# Interface requirements of a minibinder against a *Helicobacter pylori* PBECR2 protein

The target was a PBECR2 nuclease fold domain-containing protein from *Helicobacter pylori*, possibly represented here by a single domain. Its binding site combined a largely hydrophobic helical surface with a neighbouring strand and a further helix, bordered by charged side chains.

Target sequence: ERAFKVIEDKEAFLKDLNAIKPMPLPREIDTDSFLNAFNGVENKENFIKHLKSKPDAKHRLAYLHLVEPTLKEPDITLIFKEQGKEVKKEHIKAFQGDPKTIYYFLVTQDNDSKLITGLKVKPIYIKSEIDKADIIHSFIPQARTLKE

Starting 93-residue minibinder: SIMDEFLSKKDKSPKEIIKLMLKRVEQIEDELEEQQLLVAALQTFQRADRKELKEIRDDIMKKFNEFMKQGKEKEADIAFQLAFEAGEVIMMQ

In silico complex, binder last:
Amino acid sequence: ERAFKVIEDKEAFLKDLNAIKPMPLPREIDTDSFLNAFNGVENKENFIKHLKSKPDAKHRLAYLHLVEPTLKEPDITLIFKEQGKEVKKEHIKAFQGDPKTIYYFLVTQDNDSKLITGLKVKPIYIKSEIDKADIIHSFIPQARTLKE
Amino acid sequence: SIMDEFLSKKDKSPKEIIKLMLKRVEQIEDELEEQQLLVAALQTFQRADRKELKEIRDDIMKKFNEFMKQGKEKEADIAFQLAFEAGEVIMMQ
């Protein structure tokens, strides 16, 4: 469901992050198209070799396609306030990676009208940001667990 | 935190901030610090115009090649990730 829950217990929520079901990763961007951003750079042979040989580099090339799903259908939204006023939101969405889940992270301002930054982050960073957040919205479906 | 250290430097240009970050790479001790550096760098890239961002990319690439020649694999991987993110921002402009 797309209903969200306002999280009151951060410690319990941090334990439940594994409940996120990752979305399939959309189409990757061609490596040669990405390398156009490095036209004119000297001494890039090691960079290109590194890009093509790393196990997770292929999934990084899909990142441009992750902005819209993360903005429109996040798994978690963190809201930060200063002096009672919202100063930013951070949206997080999980995607299927190989071998590990990819977590995409977007920072927005002005009620999502300004995109400030977006990138893949590791769970340790997500947990750190959850700890700092003033309001947490979870879009993770309420699990139908046998344990309750 | 690394975020506070670098994002508080509003009187410095994006290029100056990235040069400081590249020096900080050798002092990164754990995964959280690495992630914080990457997030701070990407926010810094967004402040740069296209010309300055390409100069920043070149600085990062030079440092990456230096770390590779020195056999500093961890530092080289961090510099690689910084260069990759700079390339993404350039491509999206």
């Amino acid at each position: 469901e797309r209903a969200f829950k306002v999280i009151e217990d951060k410690e319990a929520f941090l334990k439940d992050l594994n409940a996120i079901k990752p979305m399939p990763l959309p189409r990757e961007i061609d490596t040669d198209s990405f390398l156009n951003a490095f036209n004119g750079v000297e001494n890039k042979e090691n960079f290109i070799k590194h890009l093509k040989s790393k196990p997770d580099a292929k999934h990084r090339l899909a990142y441009l396609h992750l902005v819209e799903p993360t903005l429109k259908e996040p798994d978690i939204t963190l809201i930060f306030k200063e002096q009672g006023k919202e100063v930013k939101k951070e949206h997080i969405k999980a995607f299927q990676g190989d071998p590990k889940t990819i977590y995409y992270f977007l920072v927005t301002q002005d009620n999502d009208s300004k995109l400030i930054t977006g990138l893949k982050v590791k769970p340790i960073y997500i947990k750190s940001e959850i700890d700092k957040a003033d309001i947490i919205h979870s879009f993770i479906p309420q699990a139908r667990t046998l344990k309750e | 935190s690394i975020m506070d250290e670098f994002l508080s430097k509003k009187d410095k240009s994006p290029k100056e901030i990235i040069k400081l970050m590249l020096k900080r790479v050798e002092q990164i001790e754990d995964e959280l610090e690495e992630q914080q550096l990457l997030v701070a760098a990407l926010q810094t890239f967004q402040r740069a115009d296209r010309k300055e961002l390409k100069e920043i990319r070149d600085d990062i690439m030079k440092k990456f090649n230096e770390f590779m020649k020195q056999g500093k694999e961890k530092e080289a991987d961090i510099a690689f990730q910084l260069a990759f993110e700079a390339g993404e921002v350039i491509m999206m402009q």

Binder helix 3 initially lay along target residues Thr117 to Ser128, while helices 4 and 5 covered the surface around target Phe34, Phe38 and Phe47. Every verdict on binding, like every structure, came from computation rather than measurement. Each variant carried mutations in the binder and was compared with the template, the best design up to that point.

## Variant 1

Introducing p.Asp77Glu and p.Phe80Tyr into helix 5 decreased predicted affinity sharply. In the template, Asp77 formed a salt bridge with target Lys54, and Phe80 nestled among target Phe47, His50, Leu51 and Lys54. The variant could not be placed reliably on the target. A buried hydroxyl or an overlong acidic side chain may have disturbed the fit.

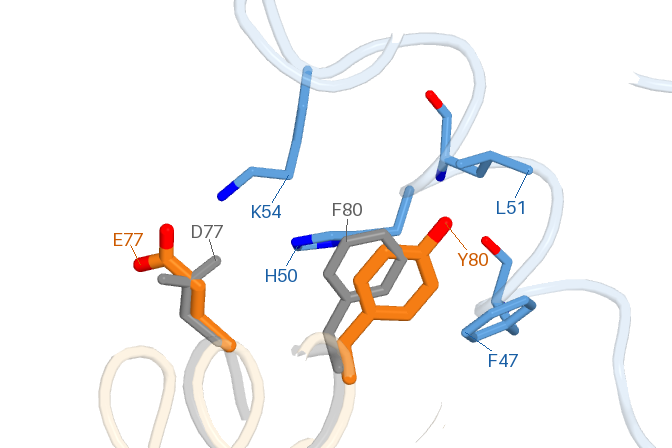
Overlay of p.Phe80Tyr and p.Asp77Glu on the template pose, with old side chains in gray, new ones in orange, and target Phe47, His50, Leu51 and Lys54 in blue. In every panel, a dashed line is a polar contact in that particular model; the description keeps to bonds found in a majority of the models.

## Variant 2

Together, p.Met61Gln, p.Asn65Ser and p.Phe80Leu were expected to reduce affinity greatly. On binder helix 4, Met61 had rested against target Phe38, Val41, Lys44 and Phe47, and Asn65 had hydrogen-bonded to the backbone of target Asn43. No dependable binding mode emerged. Added polarity at position 61, shorter reach at 65 and loss of the ring at 80 were all plausible costs.

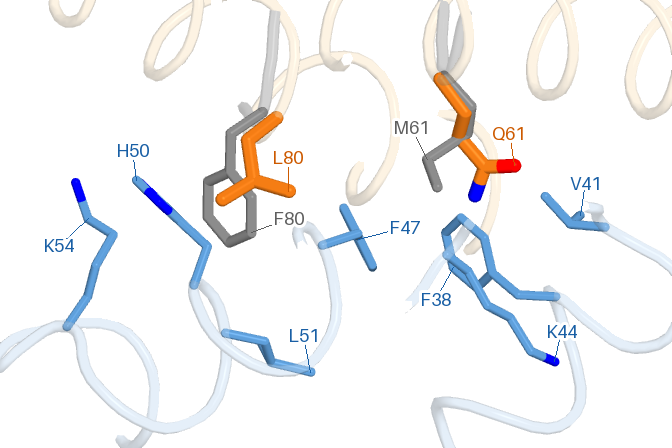
Overlay of p.Phe80Leu and p.Met61Gln on the template pose, near target Phe38, Val41, Phe47 and His50.

## Variant 3

With p.Gln35Arg and p.Phe80Ile, predicted affinity decreased steeply. Gln35 in binder helix 3 had contacted target Val121, Lys122 and Tyr125, hydrogen-bonding to the Lys122 backbone. The new arrangement was uncertain, but that lysine may have repelled arginine, and branched isoleucine may have filled the phenyl ring's space poorly.

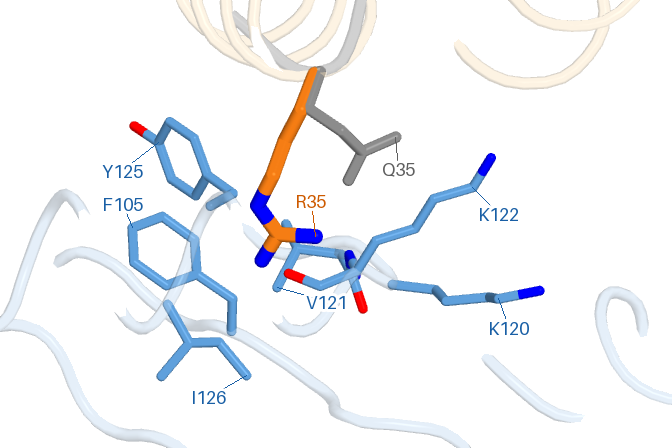
Overlay of p.Gln35Arg on the template pose, beside target Val121, Lys122 and Tyr125.

## Variant 4

Pairing p.Gln35Arg with p.Ala83Leu also produced a large decrease in predicted affinity. No convincing complex was modelled, even with binder Phe80 intact. Ala83 in binder helix 5 had sat against target Phe47, where leucine might have been too bulky, although the arginine remained an equally possible cause.

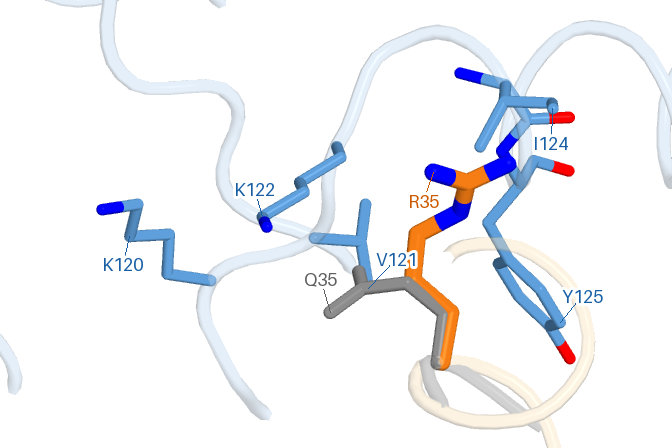
Overlay of p.Gln35Arg on the template pose, with target Lys122, Ile124 and Tyr125.

## Variant 5

The mutations p.Met3Glu and p.Gln81Glu were expected to enhance affinity, and this variant replaced the starting design as the template. In binder helix 1, Met3 had made no lasting contact, whereas Glu3 leaned on and hydrogen-bonded to target Tyr125, albeit near the like charge of target Glu129. In binder helix 5, Glu81 turned a glancing contact with target Arg60 into a salt bridge. Binder Gln43 also gained contact with target Ile116. Either glutamate could have supplied the benefit.

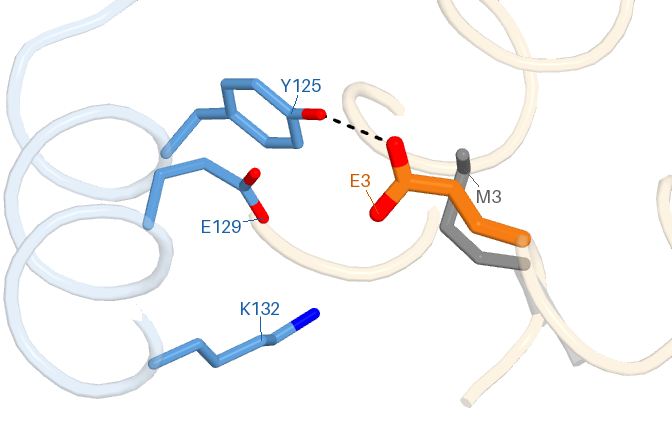
Close-up of p.Met3Glu with target Tyr125, Glu129 and Lys132.

## Variant 6

The combination of p.Glu31Trp, p.Asn65Tyr and p.Gly87Arg decreased predicted affinity severely. Binder Glu31 had paired with target Lys122, Asn65 had bonded to the target Asn43 backbone, and Gly87 had only grazed target Phe34, Ala37 and Phe38. Without a trustworthy pose, the likely causes could only be inferred: a lost charge pair, or crowding by the larger side chains.

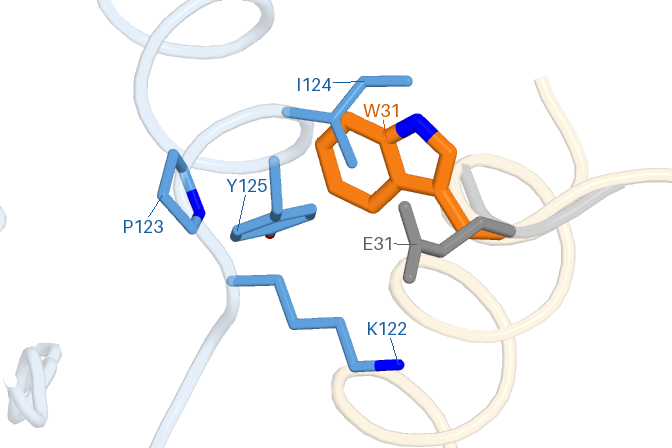
Overlay of p.Glu31Trp on the template pose, near target Lys122, Pro123 and Ile124.

## Variant 7

With p.Gln36Glu, p.Gln46Asn and p.Met68Val, predicted affinity increased, and all three entered the template. In binder helix 3, Glu36 preserved the packing against target Tyr125, while Asn46 replaced faint contacts with a hydrogen bond to the backbone of target Ile116. Binder residue 68 remained peripheral. Elsewhere, binder Asn65 gained a hydrogen bond to the target's own Asn46, and binder Glu3 lost its packing against target Tyr125. The added bonds may have helped, but no mutation was tested alone.

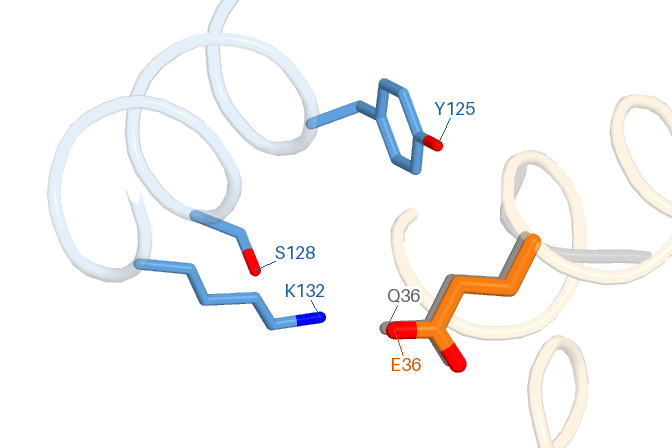
Close-up of p.Gln36Glu with target Tyr125, Ser128 and Lys132.

## Variant 8

A variant bearing p.Leu38Ala, p.Phe80Glu and p.Met91Phe was expected to reduce affinity drastically. Binder Leu38 had only brushed target Leu119, whereas binder Met91 had lain against the hydrophobic patch around target Ile29, Phe34 and Leu64. The new contacts could not be established. Placing a carboxylate in the largely nonpolar surroundings of binder position 80 was a plausible, though unisolated, penalty.

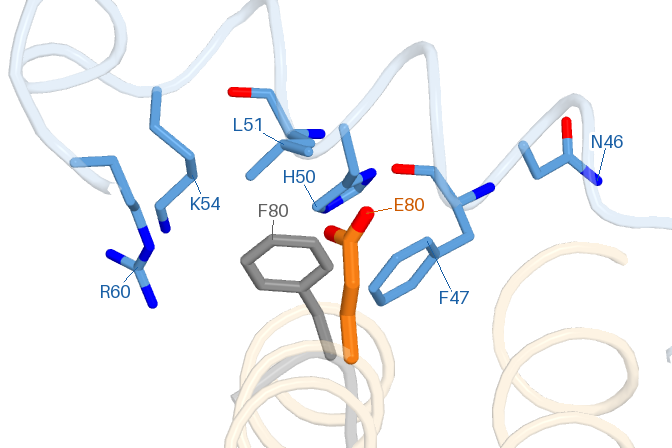
Overlay of p.Phe80Glu on the template pose, among target Phe47, His50, Leu51 and Lys54.

## Variant 9

After p.Gln43Phe and p.Asn46Asp, predicted affinity was essentially unchanged, and the template was retained. Binder Phe43 kept contact with target Ile116 and exchanged target Thr117 for Val107. Binder Asp46 lost the hydrogen bond to the target Ile116 backbone. New hydrophobic packing may have offset that loss, or neither change mattered much.

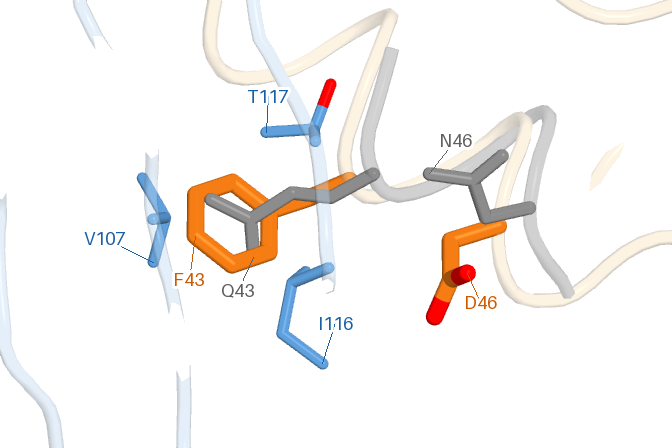
Close-up of p.Gln43Phe and p.Asn46Asp with target Val107, Ile116 and Thr117.

## Variant 10

Combining p.Lys69Glu with p.Glu85Leu increased predicted affinity, and both were carried forward. Residue 69 in binder helix 4 had no persistent target contact in either form. In binder helix 5, Glu85 had scarcely reached target Gly118 and Leu119, whereas Leu85 packed against Leu119. A nonpolar partner probably suited that leucine better than a carboxylate, although a longer-range effect of the charge reversal at 69 could not be excluded.

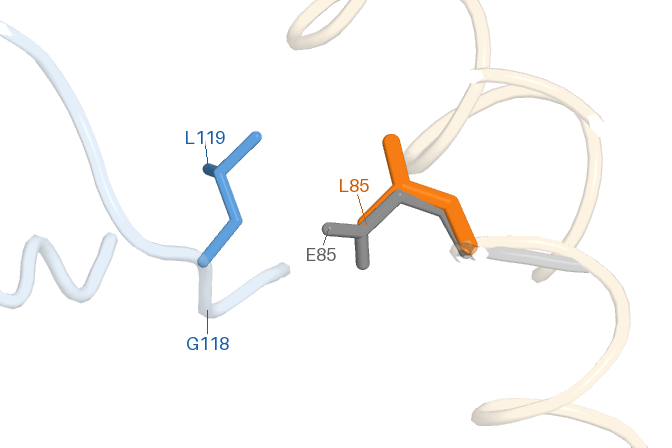
Close-up of p.Glu85Leu with target Gly118 and Leu119.

## Variant 11

The pair p.Glu36Gly and p.Val68Gln was expected to reduce affinity substantially. Binder Gly36 kept little contact with target Tyr125, and Gln68 only skimmed target Asn46 and His50. Binder Glu31 lost packing against target Lys122 and Ile124, as did binder Met61 against target Lys44. Gains elsewhere, including binder Val39 against target Phe105, evidently did not compensate. Glycine may have both removed useful surface and loosened helix 3.

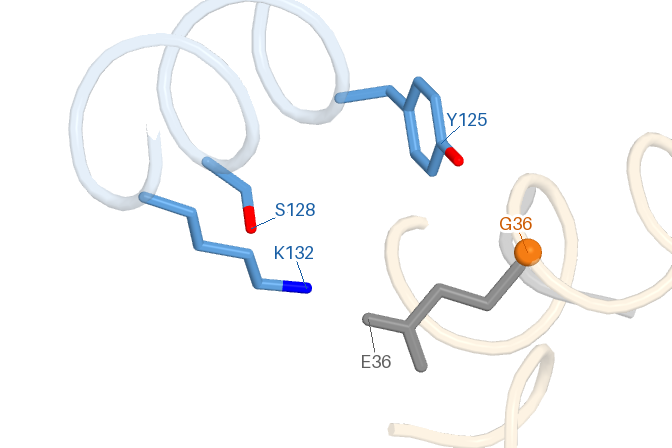
Close-up of p.Glu36Gly with target Tyr125, Ser128 and Lys132.

## Variant 12

When p.Met61Tyr and p.Phe80Trp were introduced, predicted affinity decreased sharply. Binder Tyr61 gave up target Phe38 and Lys44 and bonded to the target Asn43 backbone, which binder Asn65 released. Binder Trp80 kept the old neighbours and added a hydrogen bond to the target Phe47 backbone, but binder Ala83 and Phe84 lost target Phe47 and Leu51, respectively. The larger rings appeared to make their bonds at the expense of the surrounding fit.

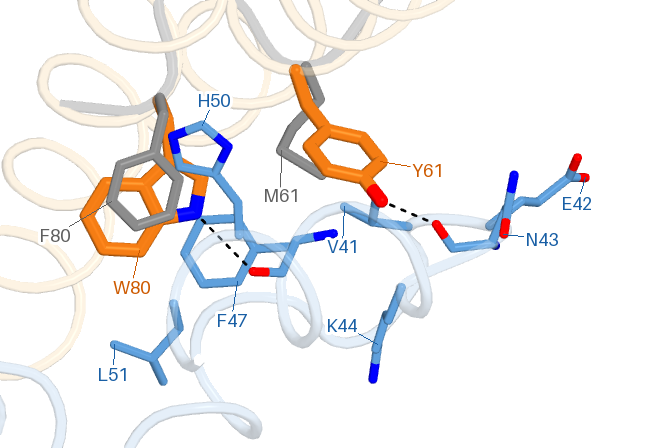
Close-up of p.Met61Tyr and p.Phe80Trp with target Val41, Asn43, Phe47, His50 and Leu51.

## Variant 13

The mutations p.Gln35Arg, p.Glu36Arg and p.Leu85Gly brought a large decrease in predicted affinity. Binder Arg35 lost the backbone hydrogen bond to target Lys122 and sat near its positive charge. Binder Arg36 stayed against target Tyr125 and gained a hydrogen bond to Ser128 and a salt bridge to Glu129, but approached the like-charged target Lys132. Binder Gly85 no longer held target Leu119, and binder Leu32 and Leu42 also shed contacts. Repulsion and poorer packing presumably outweighed the new polar interactions.

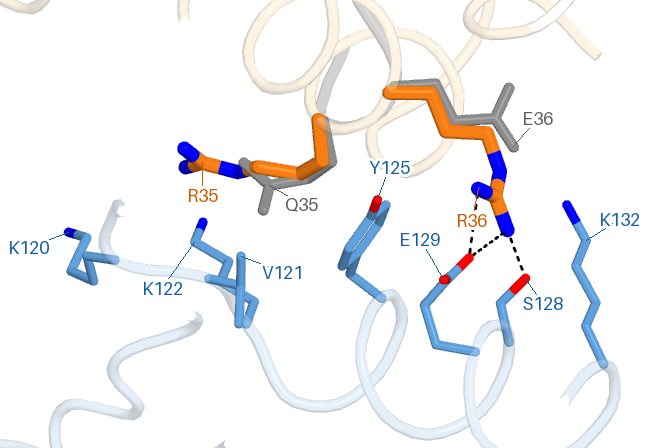
Close-up of p.Gln35Arg and p.Glu36Arg with target Lys122, Tyr125, Ser128, Glu129 and Lys132.

## Variant 14

Jointly, p.Asn65His and p.Glu88Gln were expected to reduce affinity. Binder His65 maintained the bond to the target Asn43 backbone but lost the one to target Asn46. In binder helix 5, Gln88 lay against target Leu64 as glutamate had. The cost could have reflected the missing bond or the removal of a negative charge.

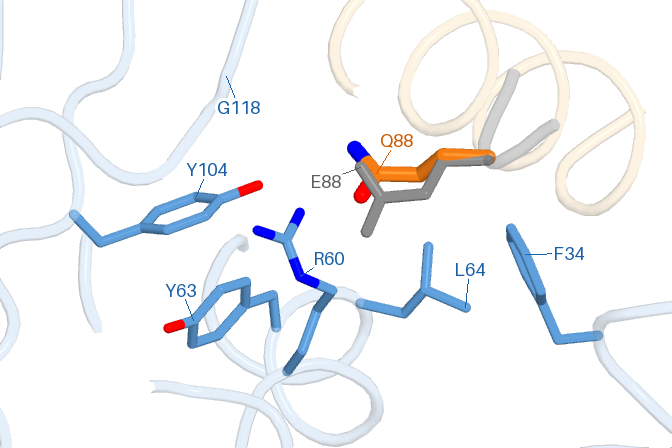
Close-up of p.Glu88Gln with target Arg60, Tyr63 and Leu64.

## Variant 15

With p.Glu3Tyr and p.Asp58Ile, predicted affinity decreased greatly. Binder Tyr3 lost the hydrogen bond to target Tyr125 and found no stable partner, while residue 58 in binder helix 4 stayed at the fringe of target Val41. These modest contact changes did not account for so large an effect.

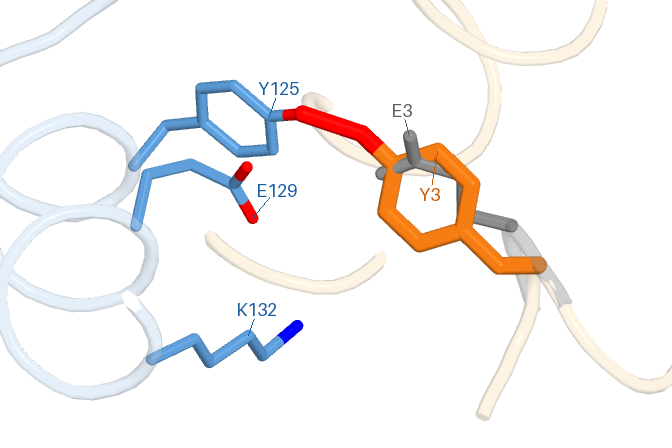
Close-up of p.Glu3Tyr with target Tyr125, Glu129 and Lys132.

## Variant 16

Introducing p.Glu3Ile and p.Met91Phe left predicted affinity about level, and neither was adopted. Binder Ile3 gave up the bond to target Tyr125 but also removed a negative charge near target Glu129. Binder Phe91 met the same target residues as methionine: Ile29, Ser33, Phe34 and Leu64. Unless the mutations offset each other, the bond was dispensable and the patch tolerated a ring.

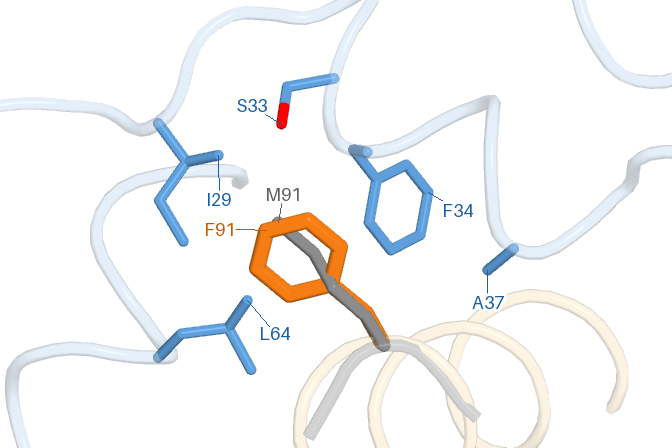
Close-up of p.Met91Phe with target Ile29, Ser33, Phe34 and Leu64.

## Variant 17

The variant carrying p.Glu31Tyr and p.Glu81Asp was expected to reduce affinity severely. Binder Tyr31 still touched target Lys122 but lost the salt bridge to it and the contact with target Ile124. Binder Glu81 had by then bridged both target Lys54 and Arg60, whereas the shorter aspartate reached only Arg60. Binder Glu88 also parted from target Leu64. Weakened charge pairing at either mutated position was a reasonable explanation.

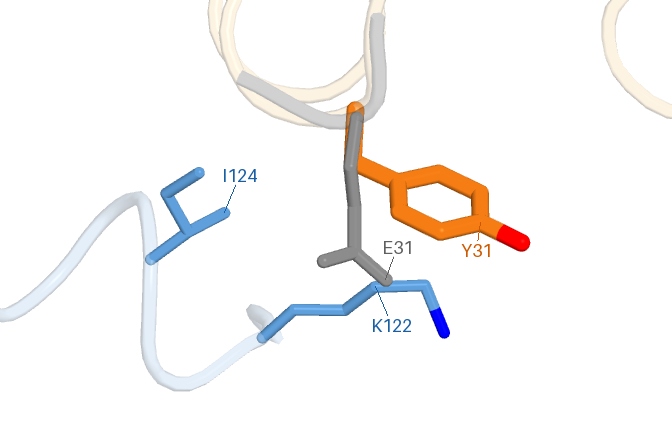
Close-up of p.Glu31Tyr with target Lys122 and Ile124.

## Variant 18

Following p.Arg57Met, p.Glu88Arg and p.Met91Arg, predicted affinity decreased. In binder helix 4, Met57 stayed against target Phe38 and Val41 but lost arginine's hydrogen bond to the target Ala37 backbone. Binder Arg88 traded target Leu64 for a bond to the Gly118 backbone, and binder Arg91 brought a charge against target Ile29, Phe34 and Leu64. Binder Glu81 also lost its bridge to target Lys54. Both the lost polar interactions and the charge on a nonpolar patch may have contributed.

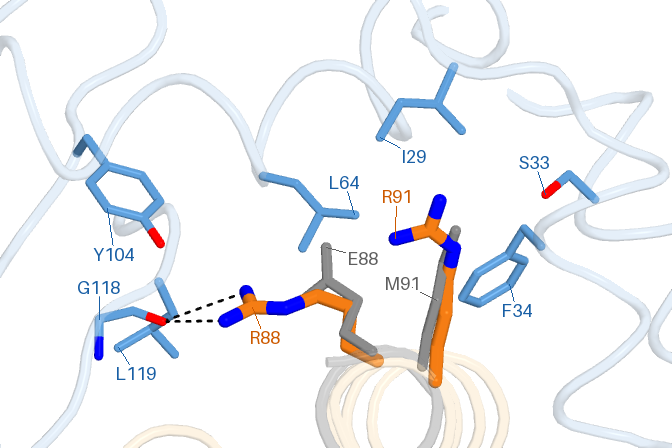
Close-up of p.Met91Arg and p.Glu88Arg with target Ile29, Phe34, Leu64 and Gly118.

## The final design and the target's preferences

Variant 10 was the best design overall, with a predicted affinity far above that of the start. It carried p.Met3Glu, p.Gln36Glu, p.Gln46Asn, p.Met68Val, p.Lys69Glu, p.Gln81Glu and p.Glu85Leu.

Final sequence: SIEDEFLSKKDKSPKEIIKLMLKRVEQIEDELEEQELLVAALQTFNRADRKELKEIRDDIMKKFNEFVEQGKEKEADIAFELAFLAGEVIMMQ

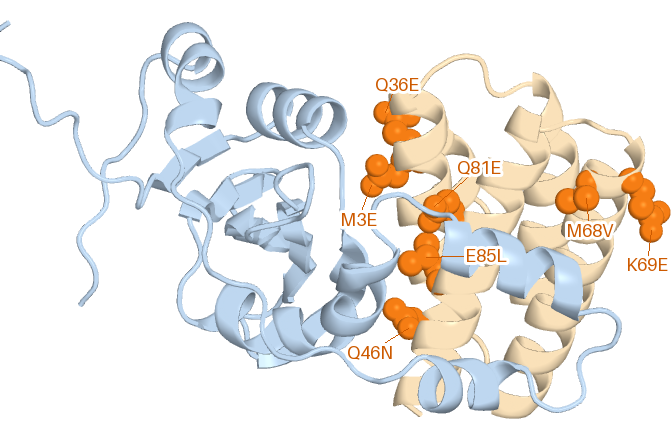
The final complex, with the target in pale blue, the binder in pale orange and side chains that differ from the start as orange spheres.

Because mutations were always grouped, preferences at single positions remained inferences. The predictions favored a closely fitted hydrophobic centre, with binder Met61, Phe64, Phe80 and a small Ala83 around target Phe47, and binder Phe84 alongside. Every variant that replaced Phe80 fared far worse. They also favored nonpolar binder residues at 39, 42 and 85 against target Leu119, and methionine or phenylalanine at binder position 91.

Around this centre, the predictions favored binder glutamates at 31, facing target Lys122, and at 81, facing target Lys54 and Arg60, with binder Asp77 also pairing with Lys54. Binder Gln35, Arg57 and Asn65 supplied hydrogen bonds to the target backbone, and binder Glu36 covered target Tyr125. Binder positions 3, 43 and 46 tolerated some substitution. The binder changes to avoid, judged by predicted affinity, were arginine at 35, glycine at 36 or 85, charge at 80 or 91, and extra bulk at 61, 80, 83 or 87, even where it offered a new hydrogen bond.